Tuning a helical minibinder against holo-ACP synthase

The target is holo-[acyl-carrier-protein] synthase from an Acholeplasmataceae bacterium, an enzyme that attaches a phosphopantetheine arm to acyl carrier protein. The site is a surface of beta strands and neighbouring loops, drawn from both ends of the chain.

Target sequence: MKNIGIDIVKLERFRDFLENKKKCARILSEKEIAVFENISSPTRRLEYLAGRFAAKEAIIKAVSCLGIGFSYADLSILNDEKGAPFLECEKLSDHDIIISISHTGSDAVAVAVLKCKSQVFLVSER

Starting binder, 63 residues: SLEERLIRLMRALRIEEEDRREFVAAYRYLARRVGPRVAYRVMSRYVRGYAEVVNRDRARAAQ

All structures and effects described here come from computation, and none has been measured in the lab. Each candidate makes one edit to the working design, the best so far, and is compared with it.

1. Problem: The starting binder cannot be placed reliably on the target, so L30, in its second helix, has no known partners. What does L30I do? Solution: Predicted affinity is much higher, and the edit enters the working design. I30 rests against the target's I6 and V109. Isoleucine branches closer to the backbone than leucine and may fit these hydrophobic strand residues better, though without a starting pose the reason is uncertain.

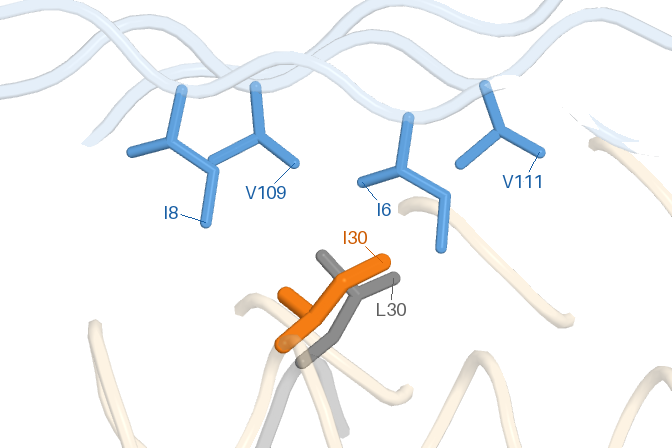
L30I near target I6, I8, V109 and V111, with the old side chain in gray, the new one in orange and target residues in blue. Only one of the repeated predictions is pictured each time, with dashes for its possible hydrogen bonds; the discussion ignores those that don't recur across predictions.

2. Problem: The binder's D57, in helix 3, forms a salt bridge with target K115 and touches and hydrogen-bonds to S118, but also lies near the like-charged D96. How does D57S fare? Solution: The edit is predicted to be deleterious and is dropped. Serine makes no lasting contact with the target. The salt bridge and hydrogen bond appear to be worth more than relief from the repulsion.

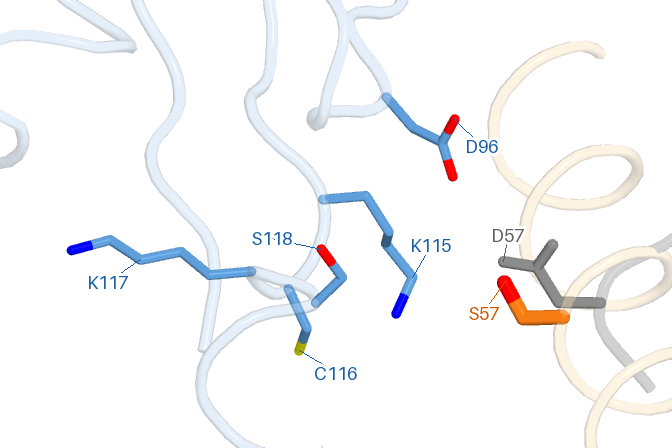
D57S beside target D96, K115 and S118.

3. Problem: The binder's V38, in helix 3, leans on target T104. What happens with the longer, polar side chain of V38Q? Solution: Predicted affinity is lower, so valine stays. Glutamine still touches T104 and adds hydrogen bonds to target S102 and the backbone of H103, while binder V53 loses contact with target D96. The new bonds may not repay the cost of pulling an amide out of water.

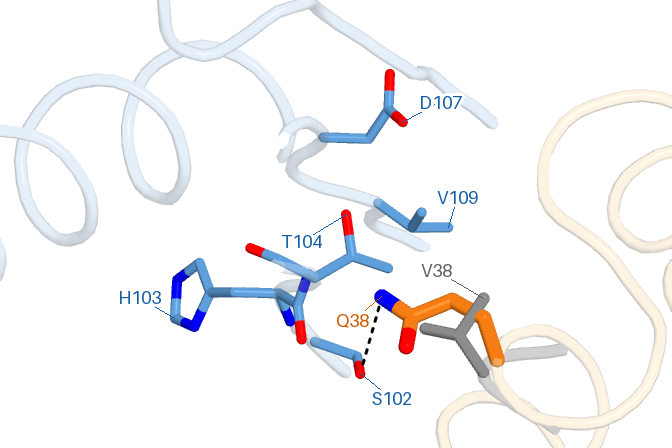
V38Q with target S102, H103 and T104.

4. Problem: The binder's R45, in helix 3, only grazes target S100, I101 and S102. Does R45N make a difference? Solution: The predicted effect is positive, and the edit is carried forward. Asparagine merely brushes S100. Elsewhere, binder V38 gains contact with target S102, while binder V34 and Y50 lose target V109 and K115, respectively. These shifts give no clear explanation, but shedding a long, charged side chain with no partner may help the helix settle.

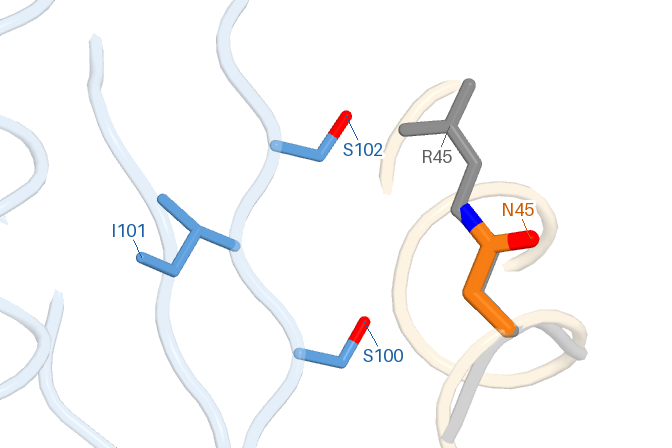
R45N next to target S100, I101 and S102.

5. Problem: In helix 2, the binder's E22 hydrogen-bonds to the backbone of target M1. What follows from E22H? Solution: This candidate is expected to reduce affinity sharply and is discarded. Histidine has no stable hold on the target. Binder V34 regains target V109, but binder V38 loses S102. Glutamate's flexible, negatively charged side chain probably suits the target's amino terminus in a way that a mostly neutral ring cannot.

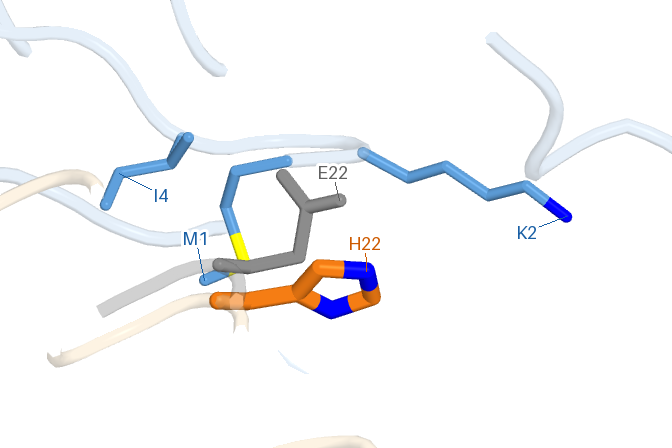
E22H near target M1, K2 and I4.

6. Problem: The binder's V38 now touches target S102, H103 and T104. How does V38L compare? Solution: The edit is predicted to be beneficial and joins the working design. Leucine keeps those neighbours and reaches target D107 and V109 as well, although binder V53 loses target D96. Since glutamine is also longer than valine yet fares worse, the gain probably comes from reach that is specifically nonpolar.

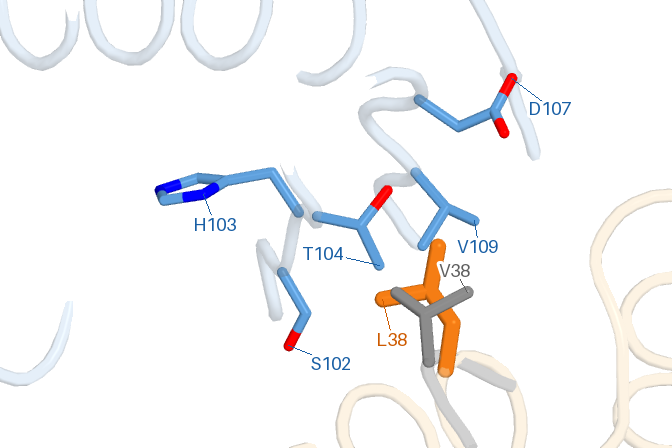
V38L among target S102, H103, T104, D107 and V109.

7. Problem: The binder's M43, in helix 3, makes only glancing contact with target V111. What does an aromatic ring do here, in M43F? Solution: Predicted affinity is much lower, and methionine is retained. Phenylalanine does press against V111, so the contacts alone do not explain the loss. A rigid ring may crowd a space to which flexible methionine can adapt.

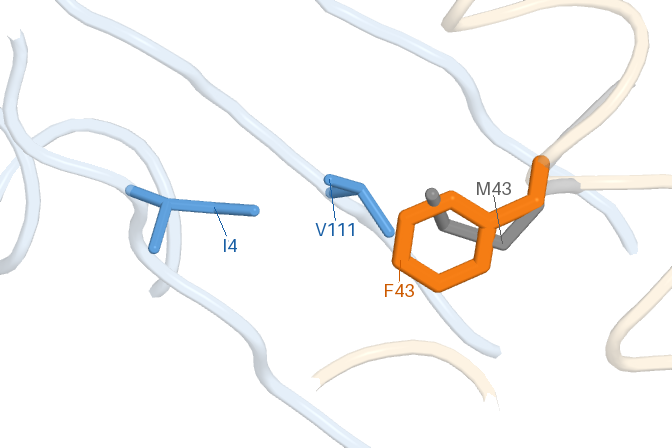
M43F with target I4 and V111.

8. Problem: The binder's V42, in helix 3, has a backbone hydrogen bond with target S100 and nestles among S100, I101, S102, V109 and V111. What is the effect of one more carbon, in V42I? Solution: The predicted effect is strongly negative, so valine remains. Isoleucine keeps all these interactions and adds target A110, while binder R41 gains a hydrogen bond to target S102. The contacts offer no cause, but valine may already fill this space, leaving extra bulk to strain the fit.

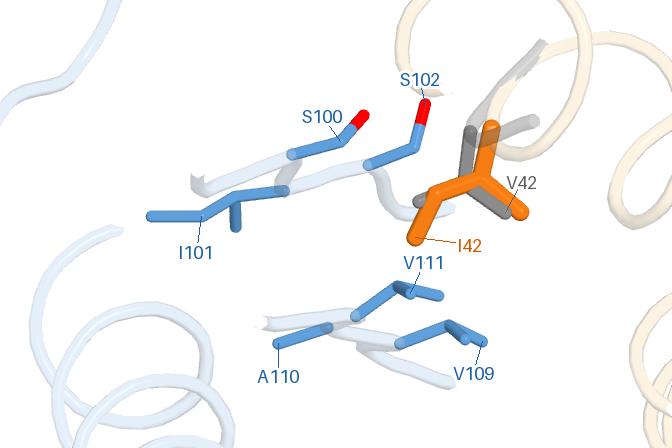
V42I against target S100, I101, S102, V109, A110 and V111.

9. Problem: The binder's A61, near the end of helix 3, has no persistent contact with the target. Does A61S matter? Solution: The edit is predicted to be neutral and is not kept. Serine finds no partner either, and a new contact between binder R41 and target S102 brings no evident benefit. This position seems to lie outside the interface.

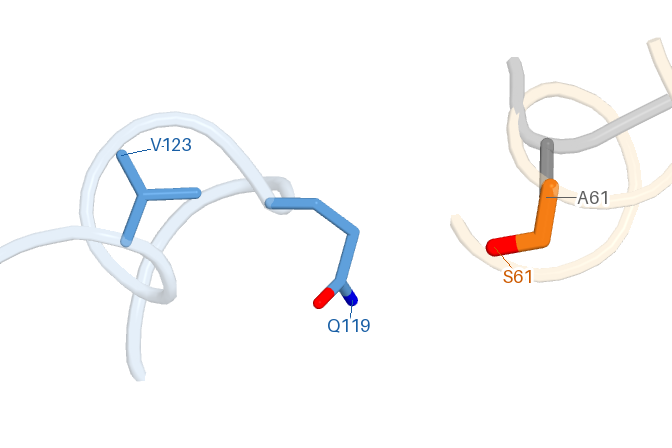
A61S with target Q119 and V123.

10. Problem: The binder's Y46, in helix 3, lies against target I98, V111 and V113. What comes of Y46L? Solution: This edit is expected to enhance affinity and is adopted. Leucine keeps those partners and adds target I99 and S100, while binder D19, E22 and F23 all gain contact with target M1. A smaller aliphatic side chain probably sits more snugly on this hydrophobic patch, which may also let helix 2 approach the target's amino terminus.

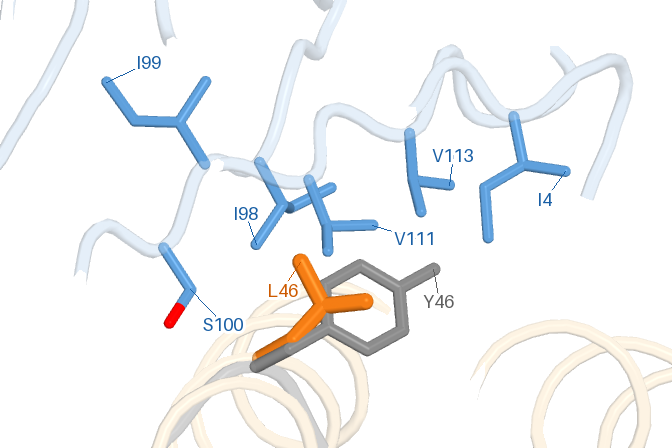
Y46L over target I98, I99, S100, V111 and V113.

11. Problem: The binder's L46 now covers target I98, I99, S100, V111 and V113. Does its isomer behave differently, in L46I? Solution: Predicted affinity is essentially unchanged, and leucine stays. Isoleucine touches the same residues, though binder V42 loses target I101. The patch seems to favor a medium aliphatic side chain with little regard for where it branches.

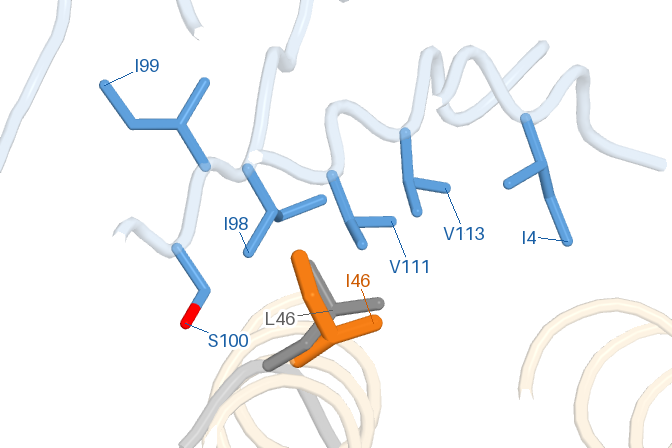
L46I over target I98, I99, S100, V111 and V113.

12. Problem: The binder's Y50, in helix 3, hydrogen-bonds to the backbone of target M1 and touches M1, V113 and K115. How does Y50V fare? Solution: The predicted effect is negligible, and the working design keeps tyrosine. Valine trades those partners for target I98, and binder D19, E22 and F23 lose their packing against M1. The new hydrophobic contact may compensate, or packing around M1 may contribute little.

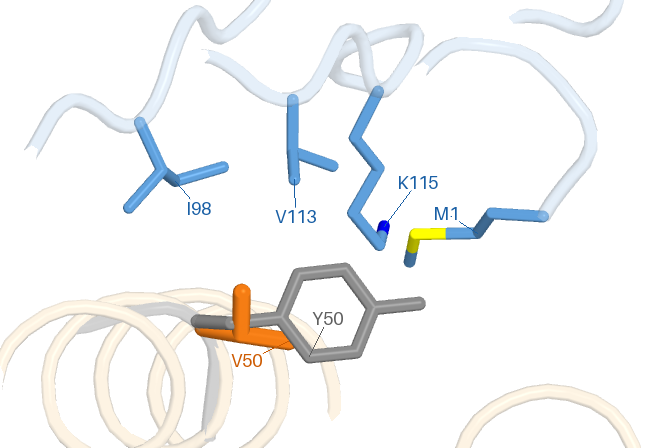
Y50V with target M1, I98, V113 and K115.

13. Problem: The binder's Y27, in helix 2, does not consistently touch the target. What happens when Y27F removes its hydroxyl? Solution: The change is predicted to be neutral and is left out. Phenylalanine also stays clear of the target, so the hydroxyl probably has no role at the interface.

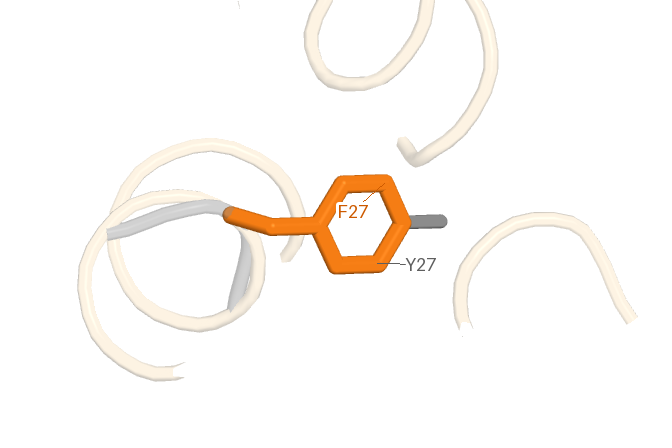
Y27F, with no target residue close enough to be drawn.

14. Problem: The binder's N45 lightly brushes target S100 and S102. What does the nonpolar swap N45L do? Solution: Predicted affinity holds level, so asparagine remains. Leucine skims the same serines. With polar and nonpolar residues doing equally well, the earlier gain at this position probably reflects the removal of arginine more than any virtue of asparagine.

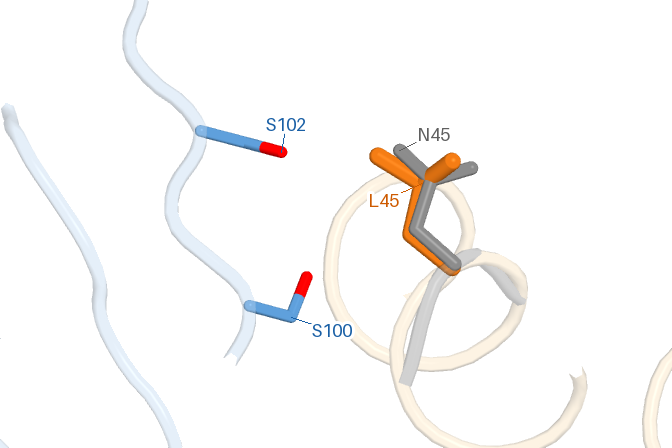
N45L beside target S100 and S102.

15. Problem: The binder's R56, in helix 3, has only a slight contact with target D96. What does reversing its charge with R56E do? Solution: The predicted effect is neutral, and the edit is set aside. Glutamate does not engage the target. The arginine was apparently too loosely paired with D96 for its charge to count.

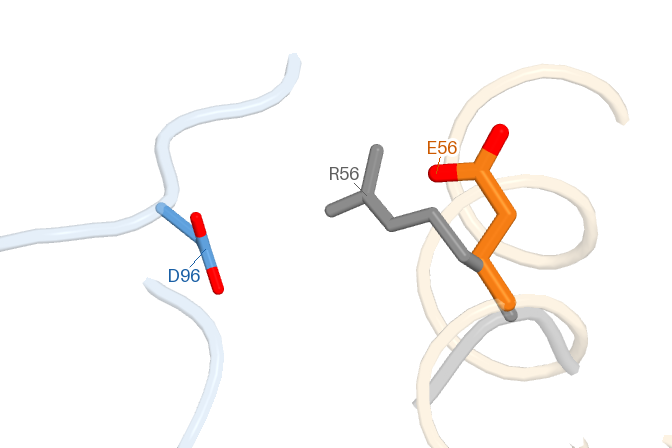
R56E near target D96.

16. Problem: In helix 2, the binder's F23 contacts target M1, I4 and V113. How does adding a hydroxyl with F23Y compare? Solution: Predicted affinity is about the same, and phenylalanine stays. Tyrosine keeps I4 and V113 but exchanges M1 for target K2. Binder D19 and E22 likewise leave M1 and form salt bridges with K2, and binder Y50 loses its hydrogen bond to M1. The target's terminus seems to allow alternative arrangements of similar value.

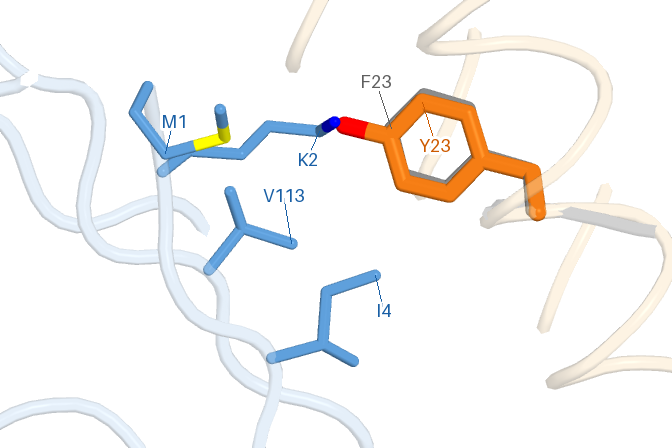
F23Y with target M1, K2, I4 and V113.

17. Problem: The binder's R33, in helix 2, rests on target I8. What does the shorter, uncharged R33N do? Solution: It is predicted to be neutral and is not adopted. Asparagine still reaches I8, which suggests that this contact needs neither arginine's length nor its charge.

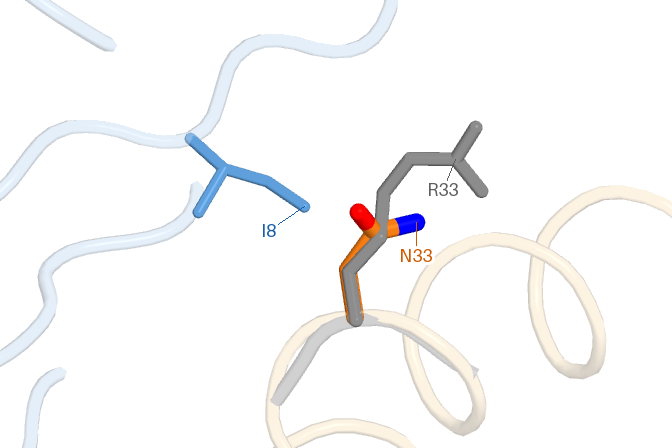
R33N beside target I8.

The best design overall is candidate 10, which carries L30I, V38L, R45N and Y46L. Its modelled interface is confident, and its predicted affinity is far higher than that of the start.

Final sequence: SLEERLIRLMRALRIEEEDRREFVAAYRYIARRVGPRLAYRVMSNLVRGYAEVVNRDRARAAQ

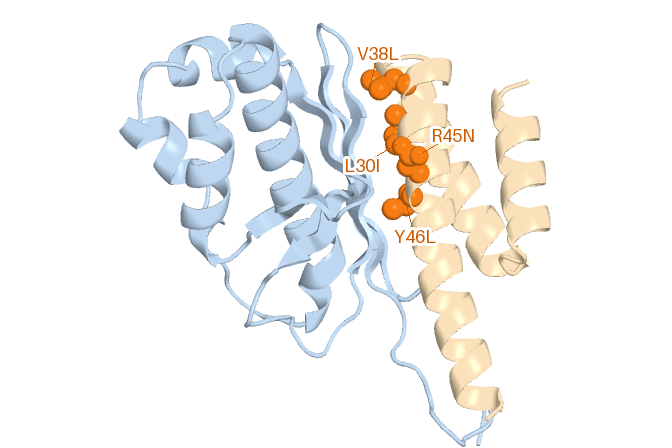
The final complex, with the target in pale blue, the binder in pale orange and side chains that differ from the start as orange spheres.

The predictions favor a binder that covers this target's strands with closely fitted aliphatic side chains. That means isoleucine at binder position 30 against target I6 and V109, leucine at 38 spanning target S102 to T104 and V109, and leucine or isoleucine at 46 over target I98, V111 and V113. At the centre, they favor keeping binder V42 small and M43 flexible.

At the edges, the predictions favor acidic residues at binder position 22, near target M1, and at 57, paired with target K115. Position 45 does better with asparagine or leucine than with arginine, while 23, 27, 33, 50, 56 and 61 tolerate the edits tried. The changes to avoid are extra bulk at 42, an aromatic ring at 43 or 46, a polar amide at 38, and the loss of either acid. On this surface, added contacts do not by themselves raise predicted affinity.